The target is the helicase ATP-binding domain of PRP5, a pre-mRNA-processing ATP-dependent RNA helicase from Cryptococcus neoformans var. neoformans serotype D. Its site is a mostly helical surface, with hydrophobic side chains bordered by arginines and with loop and strand residues alongside. The binder is a 73-residue minibinder that meets it with two helices.

Target sequence: IPAIMSGRDVIGIAKTGSGKTVAFLLPMLRHVRDQRPVSGSEGPIAVVMSPTRELASQIYKECQPFLKVLNIRASCCVGGSSISEDIAAMKKGAEVVICTPGRMIDLLTANNGRVTNVRRTTYIVMDEADRMFDMGFEPQVMKIINNVRPSAQKVLFSATFPKTMESLARRILVKPLEI

Starting binder sequence: GEAERRKDLEKMQTELILAIRLIKEIIQEVKAILRNSDKGDHKQRAKDRKLLRKSQRMKANLFAKLADVERQL

Predicted starting complex, target first:
């Protein structure tokens, strides 16, 4: 928690299902609370990426009670559900998006890029990054990261950290703290 | 060395204080929701009480970590 609150990019080595949502939740709240709410066609302030719809939904369920108490709007954008519902949620405005990479790419490209964007995104979390890359999501994750402002805080959680993950983290993160 | 270690600890202290402020705010909002909620909405009230307990545990953990950091300063 303290390292992530510093605003620096972070690498966390954490087992699947270890309750790491708490570690990124409070810094996420700070990012959102320090900025005005999203409006109109604006995209989210915080994006949390997860490898599966089940894990993304679990993260959303854990976060939503805290977000709701603080009047922060959140959307869970995952594959296997109607994209039209996700598009509607983006048009209403959501400060936080919890997603799978593929669905997020679909939303970013929908209607010639007019549905949502990552221009207001200052905080991005990659949860179970080793699993996302093993499942072939690296291109989608990199596309999202490359569209986010370079100054955005990036937080990467992974259970394993082989040389392939080290290489990817070096390309994604700027002078990261390891925890 | 020593100067860098102290700077890291002071930064951790500041960040923990900010996190505690945020969690205290959440706790106050949940307590307000419970005070004003429909007493017959048992399902929603149970969810709100669970959130309150989780938030209080988070606060306790943050205070414990803050105390540990302060002992090292």
């Amino acid at each position: 928690i303290p390292a992530i609150m510093s605003g620096r990019d972070v690498i966390g080595i954490a087992k699947t299902g270890s309750g790491k949502t708490v570690a990124f939740l409070l810094p996420m709240l700070r990012h959102v609370r320090d900025q005005r709410p999203v409006s109109g066609s604006e995209g989210p302030i915080a994006v949390v990426m997860s490898p599966t719809r089940e894990l993304a939904s679990q993260i959303y369920k854990e976060c939503q009670p805290f977000l709701k108490v603080l009047n922060i709007r959140a959307s869970c954008c995952v594959g296997g559900s109607s994209i039209s519902e996700d598009i509607a949620a983006m048009k209403k405005g959501a400060e936080v998006v919890i997603c799978t990479p593929g669905r997020m790419i679909d939303l970013l490209t929908a209607n010639n890029g007019r549905v949502t964007n990552v221009r207001r995104t200052t905080y991005i979390v990659m949860d179970e990054a080793d699993r996302m890359f093993d499942m072939g999501f690296e291109p989608q994750v990199m596309k999202i990261i490359n569209n986010v402002r370079p100054s955005a805080q990036k937080v990467l959680f992974s259970a394993t950290f082989p040389k392939t993950m080290e290489s990817l983290a070096r390309r994604i993160l700027v002078k990261p703290l390891e925890i | 060395g020593e100067a860098e270690r102290r700077k890291d600890l002071e930064k951790m202290q500041t960040e923990l204080i900010l996190a505690i402020r945020l969690i205290k705010e959440i706790i106050q909002e949940v307590k307000a929701i419970l005070r004003n909620s429909d007493k017959g909405d048992h399902k929603q009230r149970a969810k709100d009480r669970k959130l309150l307990r989780k938030s209080q545990r988070m606060k306790a953990n943050l205070f414990a970590k803050l105390a540990d950091v302060e002992r090292q300063l």

Every effect on binding described here comes from a calculation on a modelled structure, and nothing is measured in the laboratory. Each step makes a substitution in the working design, meaning the best binder so far, and is judged against it.

Binder K54, on helix 2, rests against target F66. What does K54H do?

Prediction: The variant ranks worse, and K54 stays. The complex cannot be modelled reliably, so there are no new contacts to read. Possibly the shorter, stiffer histidine cannot lie along the aromatic ring as the lysine's flexible chain does.

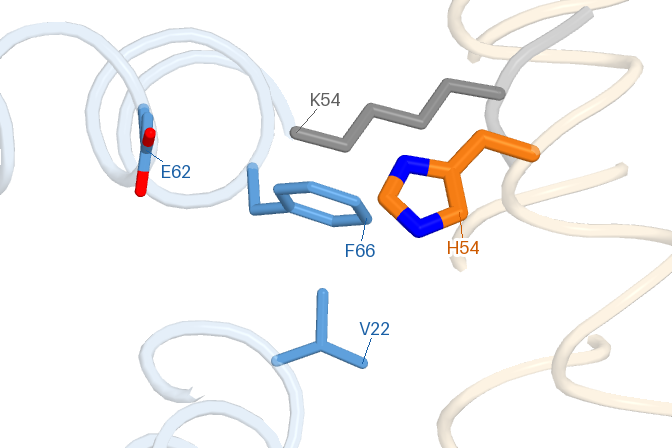
K54H near target V22, E62 and F66, with the old side chain in gray, the new one in orange and target residues in blue. Here and below, any dashes link polar atoms that lie close in one sampled model; the discussion ignores those that don't recur across predictions.

On helix 1, binder E15 touches target M5 and forms a salt bridge with target R30. How does the charge reversal E15R fare?

Prediction: Computed binding goes down, and the substitution is dropped. The binder's placement becomes uncertain. A likely cause is the loss of the salt bridge, perhaps with added repulsion between the arginines.

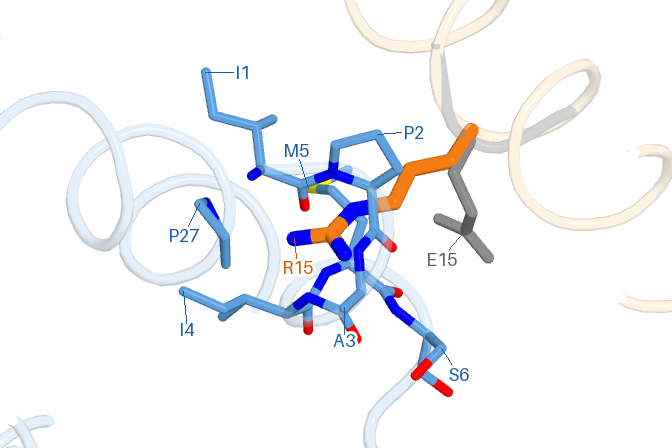
E15R, with the variant laid onto the earlier design's pose, near target M5, S6 and P27.

Binder I26, on helix 1, sits against the hydrophobic target residues F66 and L70. What follows from I26F?

Prediction: This variant ranks far worse, so isoleucine remains. No dependable bound arrangement emerges. Phenylalanine is also hydrophobic, which suggests a problem of shape: its broad ring may not fit where the branched isoleucine does.

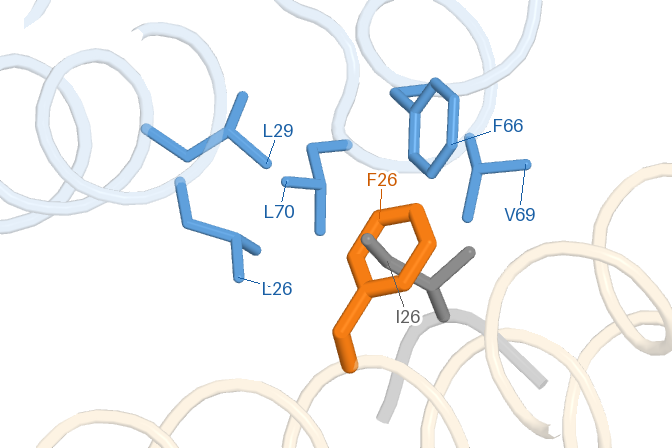
I26F among target L26, L29, F66, V69 and L70.

Binder L18, on helix 1, lies against target R30. What happens with the polar substitution L18Q?

Prediction: The ranking is about the same, and the working design keeps L18. Glutamine maintains the contact with R30 and adds a hydrogen bond to it. That bond may only repay the cost of drawing the amide out of water.

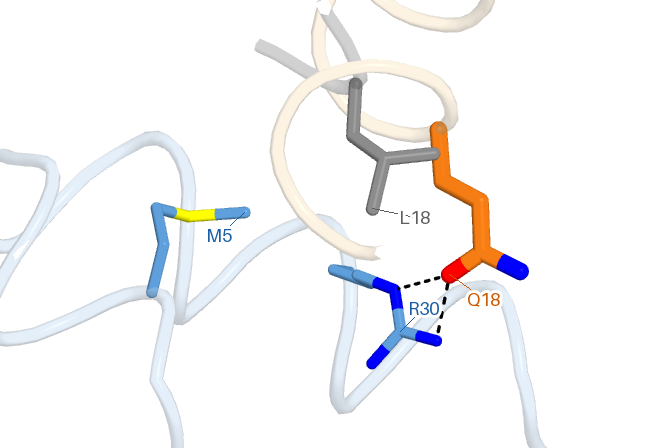
L18Q beside target M5 and R30.

Binder E15 contacts target M5 and pairs with target R30. What is the effect of an uncharged side chain there, in E15M?

Prediction: The design ranks worse, and E15 is retained. No trustworthy model of the complex results. Since both a neutral and a positive replacement fall short, the simplest inference is that the glutamate's pairing with R30 matters.

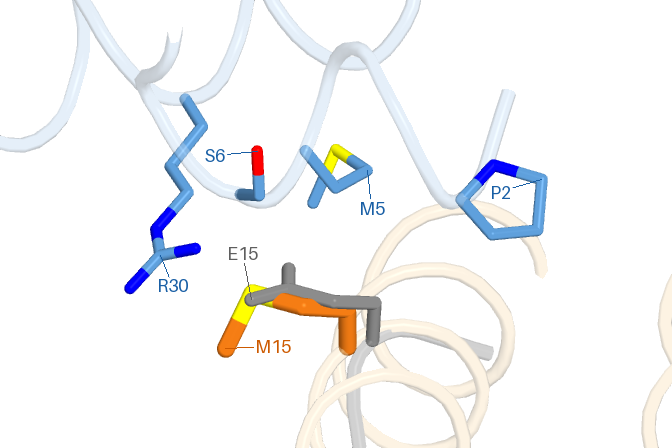
E15M with target P2, M5, S6 and R30.

Binder L62, on helix 2, only grazes target I1 and L26. How does its isomer compare, in L62I?

Prediction: Computed binding is essentially unchanged, so L62 stays. Isoleucine settles against target L26, but moving a methyl branch at this marginal contact probably buries little extra surface.

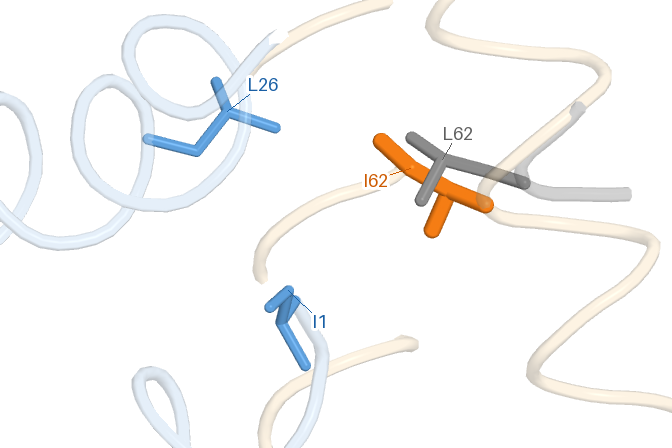
L62I next to target I1 and L26.

Binder K11, early in helix 1, makes only light contact with target S6. What comes of K11Y?

Prediction: Computed binding goes up sharply, and K11Y enters the working design. The tyrosine lies against target G7, R8 and L177 and hydrogen-bonds to the backbone of R8. Elsewhere, binder D8 gains a salt bridge with target R8 and a contact with target L177, while binder L22 meets target L26. The gain may come from the new packing, from removing a positive charge near R8, or from both.

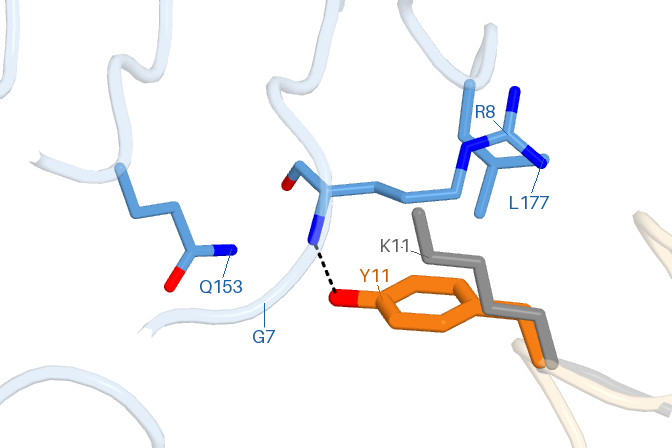
K11Y, with the old binder laid onto the new pose, near target G7, R8, Q153 and L177.

Farther along helix 1, binder E29 leans on target V69. Where does the charge reversal E29K rank?

Prediction: It ranks better and is carried forward with K11Y. The lysine reaches target L70 as well as V69. Its longer hydrocarbon stretch may suit this nonpolar patch, or the benefit may lie in taking a carboxylate away from it.

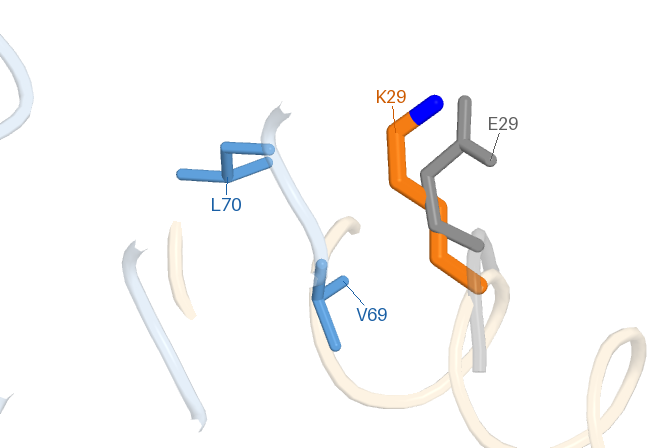
E29K beside target V69 and L70.

Binder A19, on helix 1, touches target L26 with its methyl group. What does A19N do?

Prediction: Computed binding goes up, making the working design K11Y/A19N/E29K. Asparagine keeps the L26 contact and forms a hydrogen bond to target R30. The position lies where hydrophobic surface meets an arginine, and a small polar side chain plausibly serves both.

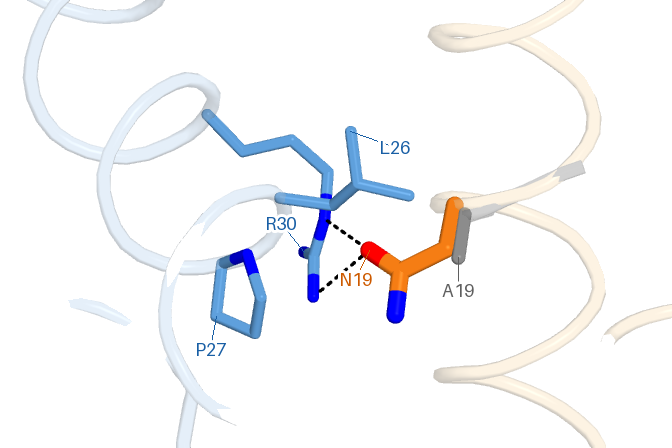
A19N with target L26, P27 and R30.

Binder K65, on helix 2, has no lasting contact with the target. How does K65E fare?

Prediction: The ranking holds about level, and K65 is kept. Glutamate finds no steady partner either, so the charge here is probably too far from the target to matter much.

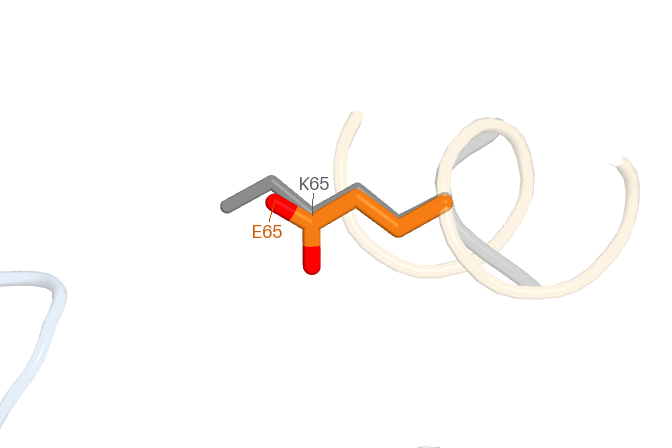
K65E, with no target residue close enough to be drawn.

Binder N19 touches target L26 and hydrogen-bonds to target R30. What happens when N19D turns its amide into an acid?

Prediction: Computed binding hardly moves, and N19 remains. Aspartate still meets L26 and now forms a salt bridge with R30. A short side chain that offers the arginine an oxygen seems to be enough, and any extra attraction from the charge may be offset by the cost of shedding water.

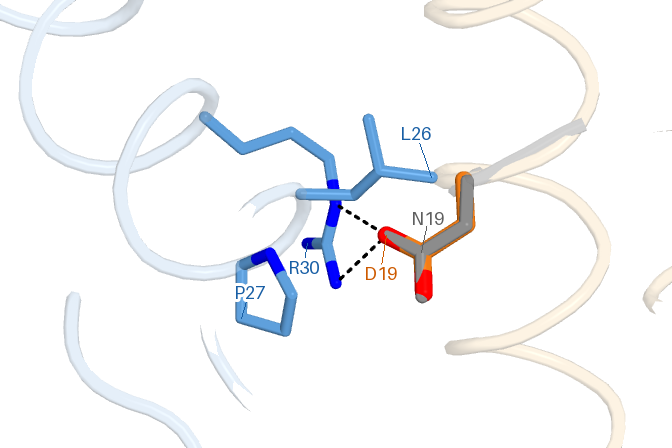
N19D with target L26, P27 and R30.

Binder D8, on helix 1, forms a salt bridge with target R8 and rests on target L177. What is the effect of D8I?

Prediction: The two designs rank about equally, so D8 stays. Isoleucine only brushes R8 and L177, and binder M12 loses its contact with target L177. These losses do not account for a level result, unless the contacts contribute little, as is often true of exposed salt bridges.

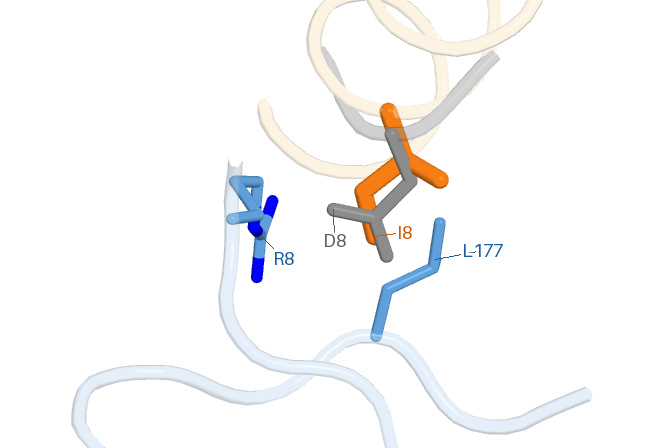
D8I near target R8 and L177.

Binder I23, in the middle of helix 1, presses against target L26. What comes of I23Y?

Prediction: Computed binding goes down steeply, and the working design keeps I23. The variant cannot be placed on the target with any certainty. Tyrosine may be too bulky for the space, or it may bring its hydroxyl into nonpolar surroundings.

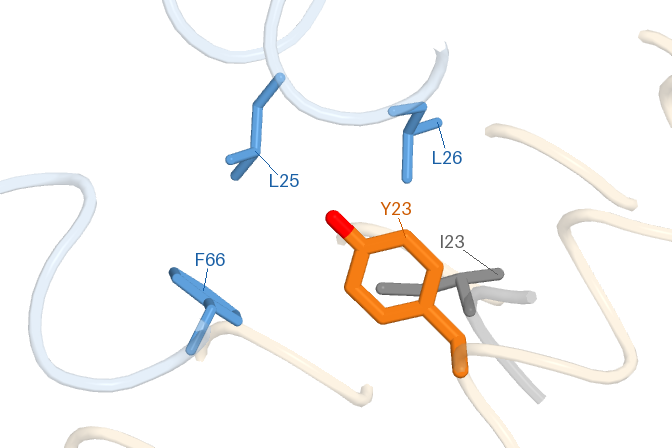
I23Y among target L25, L26 and F66.

Binder Y11 contacts target G7, R8 and L177 and hydrogen-bonds to the R8 backbone. How does Y11M compare?

Prediction: It ranks about the same, and Y11 is retained. Methionine rests against R8 alone, so the ring and its hydrogen bond appear dispensable. What tyrosine and methionine share, and lysine lacks, is a sizeable uncharged side chain, which is the likelier source of the earlier gain.

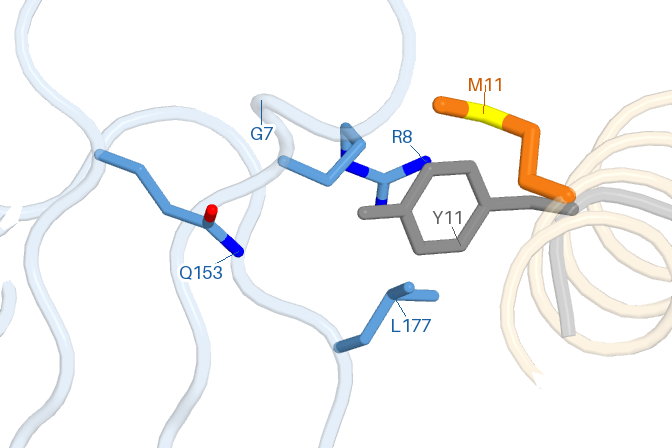
Y11M near target G7, R8, Q153 and L177.

Binder K29 lies across target V69 and L70. What follows from K29L?

Prediction: There is no clear change in computed binding, and K29 stays. Leucine touches only V69, so neither the positive charge nor the L70 contact seems necessary. Lysine's advantage over glutamate more probably reflects the removal of an acid from this spot.

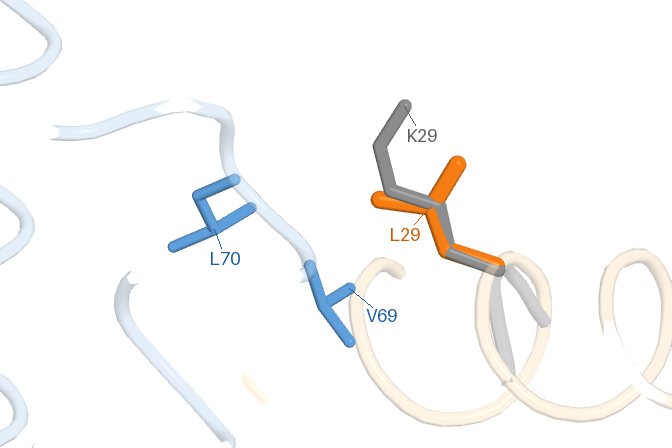
K29L beside target V69 and L70.

The best design of the series is K11Y/A19N/E29K. It ranks far better than the start, and its interface is predicted with confidence.

Final binder sequence: GEAERRKDLEYMQTELILNIRLIKEIIQKVKAILRNSDKGDHKQRAKDRKLLRKSQRMKANLFAKLADVERQL

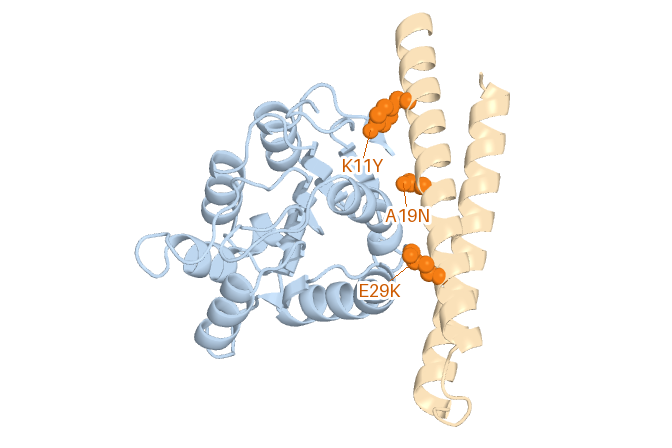
The whole final complex, with the target in pale blue, the binder in pale orange and the side chains that differ from the start as orange spheres.

Against this target, the predictions favor a binder that covers the hydrophobic helical surface and offers suitable partners to the arginines beside it. From helix 1, binder L22, I23, I26 and V30 cover target L26, L29, F66, V69 and L70. From helix 2, binder L51, K54 and M58 gather around target F66. Isoleucine is strongly preferred to the aromatic residues tried at binder positions 23 and 26, and lysine is preferred to histidine at 54.

Around target R30, the predictions favor glutamate at binder position 15 and a short polar residue, asparagine or aspartate, at 19. Binder position 11, next to target R8, does best with a large uncharged side chain such as tyrosine or methionine. Binder position 29, over target V69, takes lysine or leucine about equally well. Binder positions 8, 18, 62 and 65 tolerate the substitutions tried, so a contact gained or lost in a model need not change the ranking.

For predicted binding, the things to avoid in the binder are bulky rings at 23 and 26, histidine at 54, loss of the acid at 15, lysine at 11 and glutamate at 29.